# Tuning a nanobody against a BACON domain-containing protein

The target is a BACON domain-containing protein from a Bacteroidota bacterium, and the sequence here may be just one domain of it. The site is a face of β-strands and adjoining loops, mixing aromatic and aliphatic side chains with small polar ones.

Target sequence: MLKQTFLLILVILSLSACEKNDDKHVKYLVTDSESGFNVTYRNSSGATVSEEITVASTEDEWTYTYKAEKGDIVYVSAIYKDINSKIKVAILINGKVYKQASSKYDTINFVTVSGTIAY

Starting nanobody: QVQLQESGGGLVQPGGSLRLSCAASGSITGKYDVGWYRQAPGKQREPVAISLLGSVPLYAEPVKGRFTISRDNAQNKVYLQMNSLKPEDTAVYYCWLLPIGADGPSWGQGTQVTVSS

Predicted starting complex, target first:
């Protein structure tokens, strides 16, 4: 009787421990820049923040990581002064590329990646 | 898809003012970025003003203090108020709009601004 009750409690605890983790770990990534840029992004509090970023080499990376939830907007934009700048912008969710884009030399001076976390 | 139509261009004397409008139609169901570019004859298209989501607008150096971007989200319109106009502001002005999640901006067809005495 007591051993069977203990086994049932262990099974219940095991089922509870198997609860799926639905955390959305968002990472904004800006890479491949040859020069400084303004980065504008939605932060962990849902506010839009802008920062001026200096670049020492094309191997430098700018990142911002936070935990988000289904339905949250993810947004990052890199604005550069030199139309010939090379820059790549990406959003990763739980370590996988959600969206990415690279600069286009002859049309616009920014790269924006955005979306809504669907699930 | 989003369709954009600019208006409000024309001929104006140096020191004058113009207000450009950009009307957006089609499926806009959320927040978006907007801006203005211009292209003078024989030159590459260049940025004028950018209004990113929730941030202070950014202006190209030649237009700072003279141009103001604004928007009316209820009417899906974007404006460019252009004051103290100079001959070098002569160009075709294009608005653009980038909805959250879209792969690239939609562009208008342009409106001519000519600043001449």
């Amino acid at each position: 009787m007591l051993k069977q009750t203990f086994l049932l409690i262990l099974v219940i605890l095991s089922l509870s421990a198997c609860e799926k983790n639905d955390d959305k770990h968002v990472k904004y990534l800006v890479t491949d820049s040859e020069s400084g840029f303004n980065v504008t992004y939605r932060n962990s509090s849902g506010a839009t923040v802008s920062e001026e970023i200096t670049v020492a080499s094309t191997e430098d990376e700018w990142t911002y990581t936070y935990k988000a939830e289904k339905g949250d907007i993810v947004y990052v934009s890199a604005i550069y002064k030199d139309i010939n700048s090379k820059i790549k912008v990406a959003i990763l969710i739980n370590g996988k590329v959600y969206k990415q884009a690279s600069s286009k030399y002859d049309t616009i001076n920014f790269v924006t990646v955005s979306g809504t976390i669907a699930y | 898809q989003v369709q954009l139509q600019e208006s409000g261009g024309g001929l104006v004397q140096p020191g004058g003012s113009l207000r450009l409008s950009c009307a957006a139609s089609g499926s806009i169901t959320g927040k978006y970025d907007v801006g203005w570019y211009r292209q003078a004859p024989g030159k590459q298209r260049e940025p004028v003003a950018i209004s990113l989501l929730g941030s202070v607008p950014l202006y190209a150096e030649p237009v700072k203090g003279r141009f103001t971007i604004s928007r009316d989200n209820a009417q899906n319109k974007v404006y460019l108020q252009m004051n103290s106009l100079k001959p070098e502001d002569t160009a075709v002005y294009y608005c653009w709009l980038l909805p959250i999640g879209a792969d690239g901006p939609s562009w208008g067809q342009g409106t001519q601004v000519t600043v001449s005495s």

The effect of every edit is inferred from how a predicted interface scores, so structures and outcomes alike are computed, not measured. Numbering runs sequentially along each chain, without an antibody scheme. Each trial edits the current lead, the best design so far, and is compared with it.

## CDR1 and the loops around it

Trial 1 makes D33V in CDR1, where the binder's aspartate rests against target Y75 and hydrogen bonds to it. The modelled interaction gets much weaker, and the nanobody has no reliable placement. Valine's side chain cannot hydrogen bond, which may be the problem.

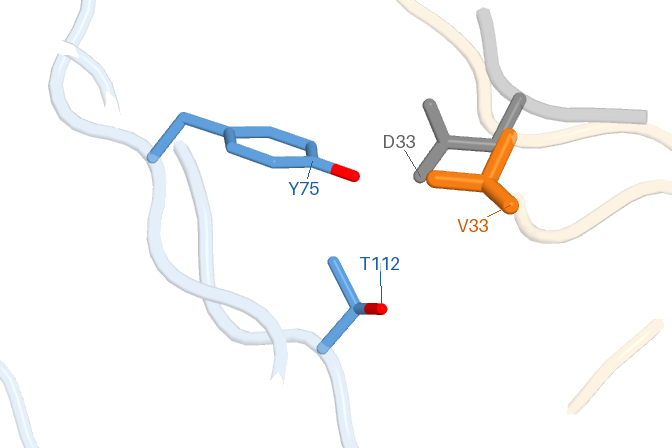
D33V overlaid on the earlier pose, with the old side chain gray, the new one orange, and target Y75 and T112 blue. The close-ups each come from a single predicted structure, whose polar contacts are dashed; the text follows the consensus of the predictions, so the two can differ.

Trial 2, D33T+G54T, changes the same aspartate along with a CDR2 glycine that grazes target T48. The pair ranks far lower, with no dependable pose. Threonine's hydroxyl may be a poor substitute for a carboxylate, or position 54 may need glycine's flexibility.

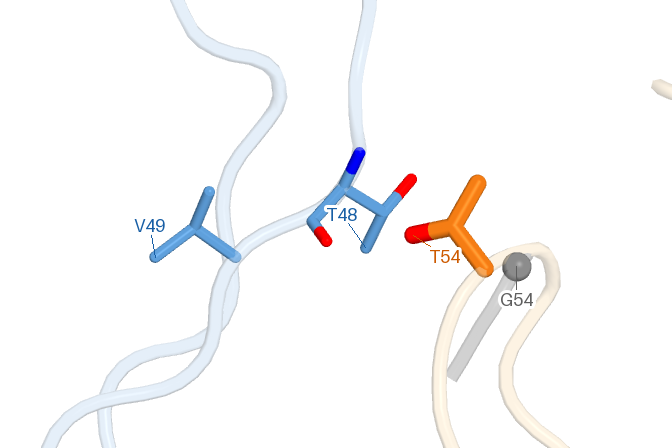
G54T overlaid on the earlier pose, near target T48 and V49.

Trial 3 is I50L+L98K. Binder I50 in CDR2 brushes target N109 and F110, while L98 in CDR3 lies against target T112. The variant scores below the current lead. L50 now leans on target F110 and K98 hydrogen bonds to the T112 backbone, but binder Y37 loses its hydrogen bonding to N109. That loss, or the cost of partly burying a charge, could outweigh the gains.

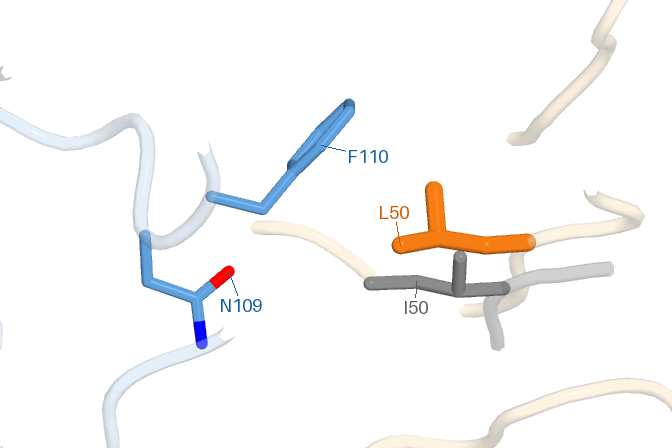
I50L beside target N109 and F110.

Trial 4, D33M+S55L, replaces the partner of target Y75 and a CDR2 serine that skims target T40, T48 and S50. It is predicted to be very damaging and leaves the pose uncertain. Losing the aspartate is a plausible cause, though the leucine may contribute.

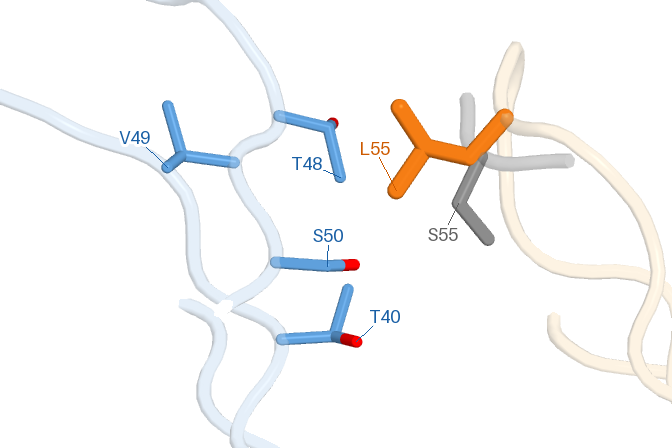
S55L overlaid on the earlier pose, near target T40, T48, V49 and S50.

## The CDR3 proline and the CDR1 aspartate

Trial 5 makes P99L, at a CDR3 proline in only glancing contact with target S114. It ranks lower. Leucine engages S114 no better, while binder Y37 shifts its packing from target I108 to F110 and binder L52 leaves target I79. The effect is probably indirect, through loop shape.

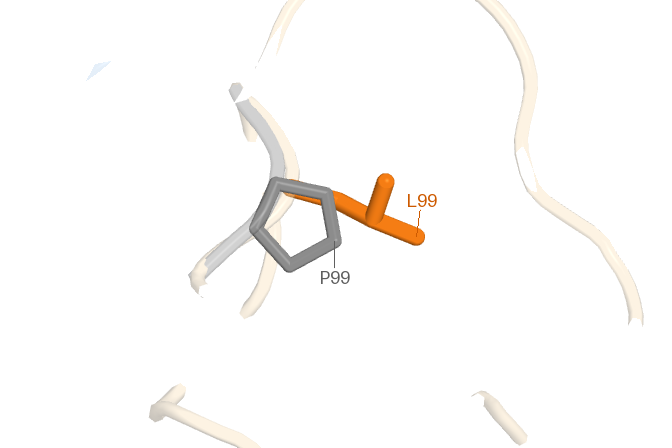
P99L, with no target residue close enough to draw.

Trial 6 tries D33L at the hydrogen bond to target Y75. It scores far below the current lead, and no convincing complex emerges. Leucine is roughly aspartate's shape but nonpolar, which suggests that this position needs polar chemistry as well as fit.

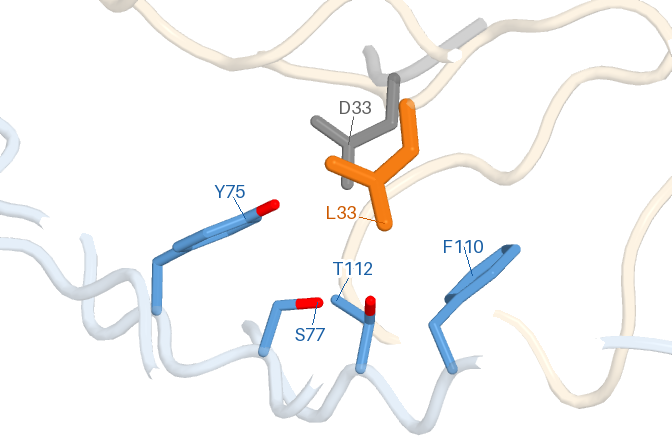
D33L overlaid on the earlier pose, among target Y75, S77, F110 and T112.

Trial 7, P99S, puts a small polar residue in place of the proline near target S114. The modelled interaction gets far weaker, with no settled pose. Since leucine also hurts, proline's rigid ring may be holding CDR3 in shape.

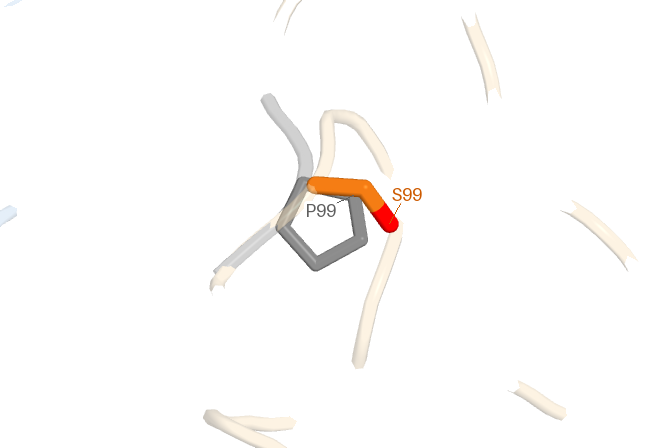
P99S overlaid on the earlier pose, with no target residue close enough to draw.

## CDR2 and the patch around target I79

Trial 8 is L52F+L58V. Both binder leucines touch target I79, and L52 also meets target T40. The pair is predicted to be tolerated, ranking about level, and the current lead stays. F52 lies against target T40 and Y75, while the shorter V58 has no lasting contact. A gain at one position might offset a loss at the other.

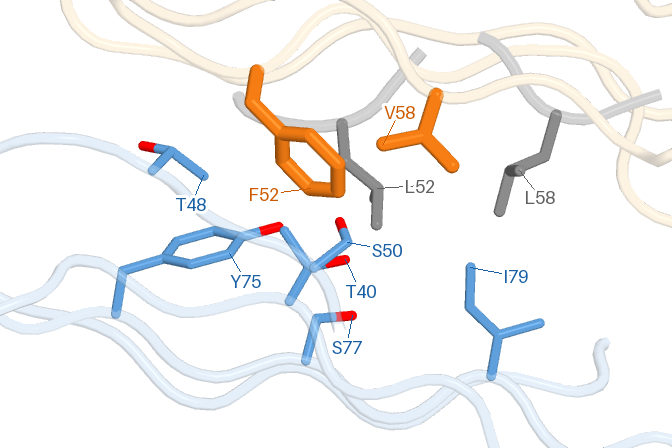
L52F+L58V near target T40, Y75, S77 and I79.

Trial 9, L58F+P105L, changes the leucine on target I79 and a CDR3 proline with no stable contact. The modelled interaction gets much stronger, and this becomes the current lead. F58 spans target N38 and I79, and L105 just reaches target F110. Binder D33 gains a hydrogen bond to target T112, while the backbone of binder L53 loses its bond to target T48. The broad phenyl ring likely covers the strands better, but the edits share the credit.

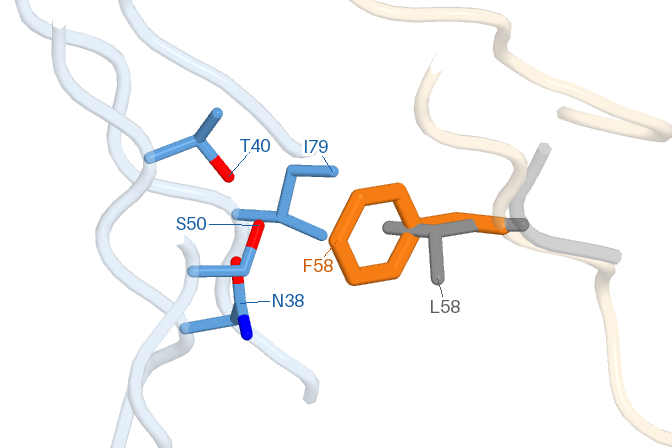
L58F among target N38, T40, S50 and I79.

Trial 10 makes F58A, at the ring now lying on target N38 and I79. It ranks far lower and cannot be placed with confidence. A methyl group is presumably too small to cover this patch.

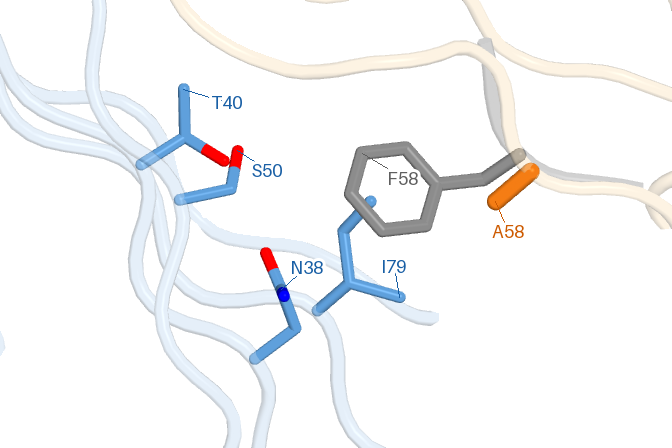
F58A overlaid on the earlier pose, near target N38, T40, S50 and I79.

## CDR1 and CDR3 at target I73

Trial 11 is K31N+I100V. Binder K31 has no steady partner, while I100 sits against target I73, Y75, S114 and G115. The variant scores above the current lead, and both edits are carried forward. N31 now meets I73, and V100 keeps the old contacts except Y75. The shorter side chains may fit together better around I73, though neither is tested alone.

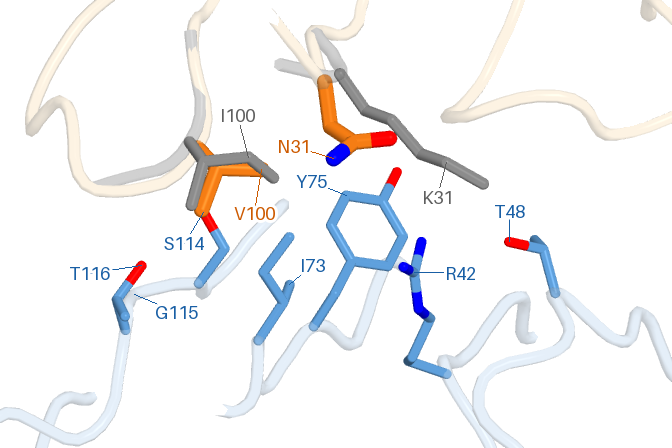
K31N+I100V near target R42, I73, Y75, S114 and G115.

## CDR2 across the strands

Trial 12 makes L52G, at a leucine that currently touches target T40, S77 and I79. The edit is predicted to be severely damaging, and no trustworthy pose remains. Glycine removes the side chain and frees the backbone. Since phenylalanine is tolerated in trial 8, bulk here probably matters more than exact shape.

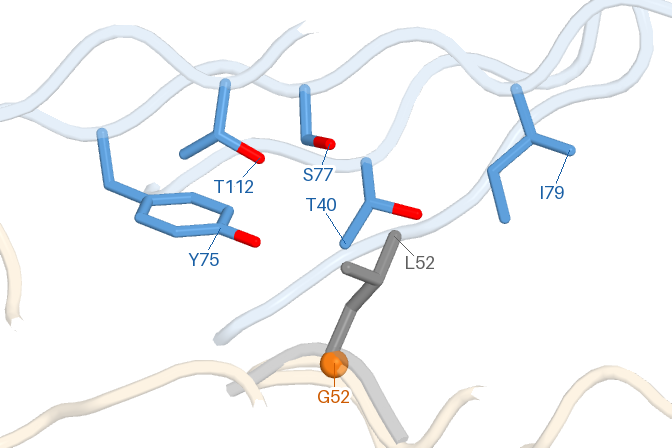
L52G overlaid on the earlier pose, near target T40, Y75, S77 and I79.

Trial 13, P57N, replaces a CDR2 proline that has no persistent target contact. It ranks higher and becomes the current lead. N57 has no steady partner either. Binder S55 settles against target T48, while D33 loses its bond to target T112 and L52 leaves target S77 and I79. These contacts do not explain the gain, though a less constrained backbone might.

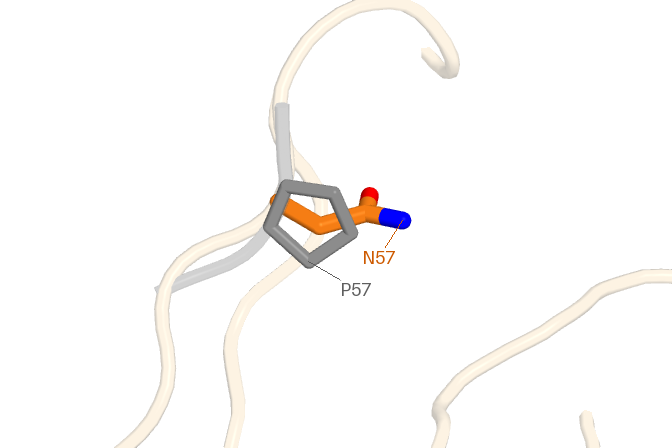
P57N, with no target residue close enough to draw.

Trial 14 makes L53N, where the leucine rests on target Y75. The modelled interaction gets weaker. N53 keeps that contact and hydrogen bonds to target T48, but binder N31 loses target R42 and I73, and binder R45 loses its hydrogen bond to target T107. The new polar contact apparently does not repay these losses and the reduced hydrophobic cover on Y75.

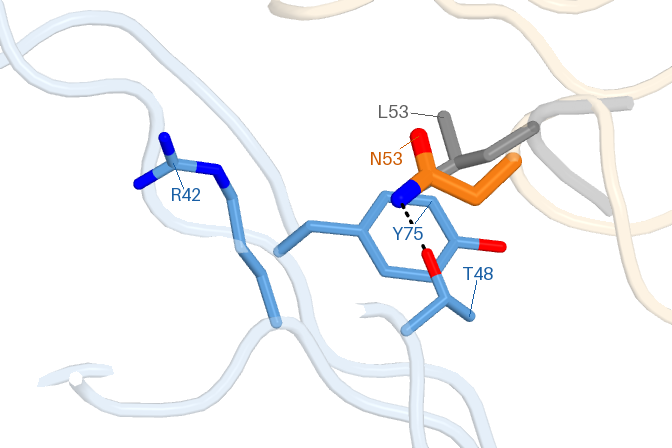
L53N beside target R42, T48 and Y75.

Trial 15, D33P+L53V, changes residues that both lie against target Y75, with the aspartate also hydrogen bonding to it. It scores far below the current lead. P33 and V53 still touch Y75, but the hydrogen bond is gone, and binder N31 and I50 lose their packing on target I73 and I79, respectively. This fits a need for aspartate, although the valine or proline's backbone constraint may also cost something.

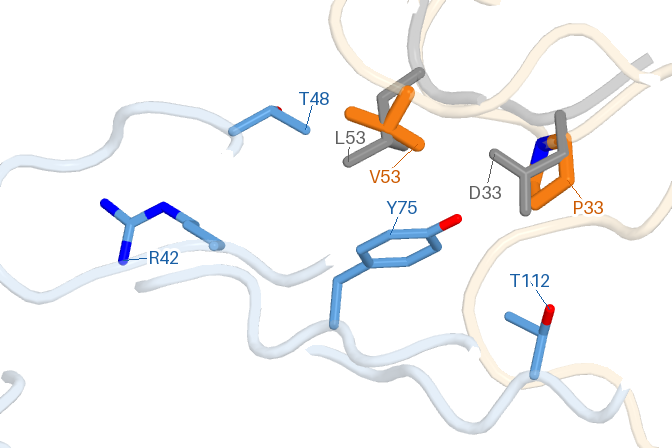
D33P+L53V near target R42, T48, Y75 and T112.

Trial 16 is F58Y+L105W. Binder F58 covers target N38 and I79, and L105 by now sits against target F110. The pair ranks lower. Y58 keeps the same partners and W105 reaches target I108 as well as F110, but framework Y37 loses its hydrogen bonding to target N109, and framework Q44 leaves target T107. Tryptophan may crowd that target loop, though a cost from the tyrosine hydroxyl cannot be excluded.

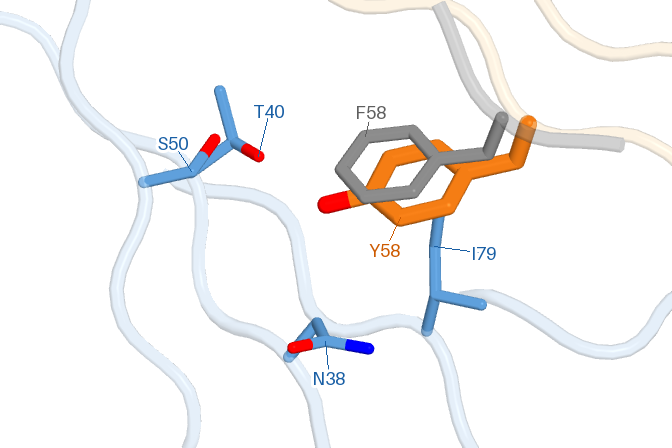
F58Y among target N38, T40, S50 and I79.

Trial 17 makes S55D, at the serine resting on target T48. The ranking is essentially unchanged, and the current lead stays. D55 has no stable contact and binder N31 loses its bond to target R42, while D33 regains target T112 and L52 regains target S77 and I79. These shifts may roughly cancel.

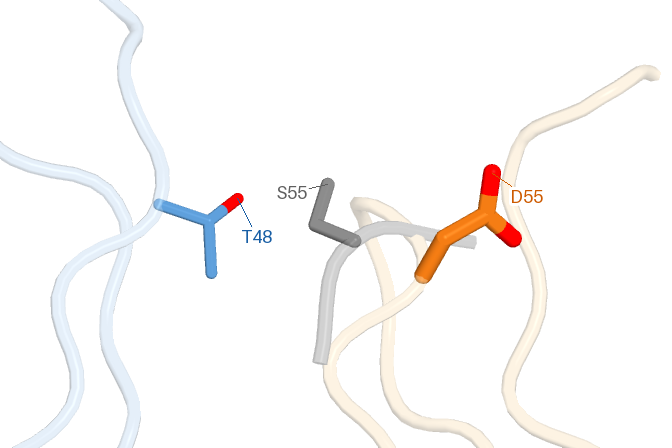
S55D beside target T48.

## The whole interface

The best design comes from trial 13 and carries K31N+P57N+L58F+I100V+P105L. It ranks far higher than the starting nanobody, and its interface is predicted with confidence.

Final sequence: QVQLQESGGGLVQPGGSLRLSCAASGSITGNYDVGWYRQAPGKQREPVAISLLGSVNFYAEPVKGRFTISRDNAQNKVYLQMNSLKPEDTAVYYCWLLPVGADGLSWGQGTQVTVSS

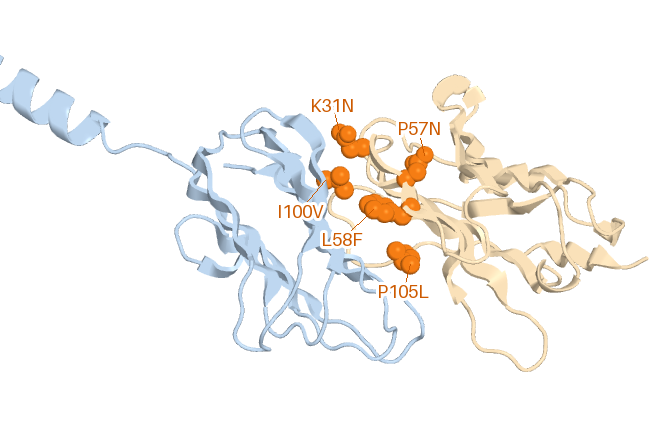
The final complex, with the target pale blue, the binder pale orange and side chains that differ from the start as orange spheres.

The predictions favor a polar anchor surrounded by hydrophobic cover. The anchor is binder D33, hydrogen bonded to target Y75, and every variant that replaces it ranks far lower. In CDR2, they favor phenylalanine at 58 over target N38 and I79, a bulky nonpolar residue at 52 against target T40, and leucine at 53 on Y75. Binder N31 and V100 suit target I73 as a pair, and L105, introduced together with F58, rests on target F110.

Positions with little direct contact matter too: the predictions prefer proline at binder position 99 but asparagine over proline at 57. The unedited framework residues Y37, Q44, R45, P47 and W107 hold the target loop from D106 to N109, while CDR3 meets target K99 through the G101 backbone and a D103 salt bridge.

The changes to avoid are replacing binder D33 or P99, stripping position 52 or 58 down to glycine or alanine, and adding a local contact at the expense of the framework's hydrogen bonds to the target loop.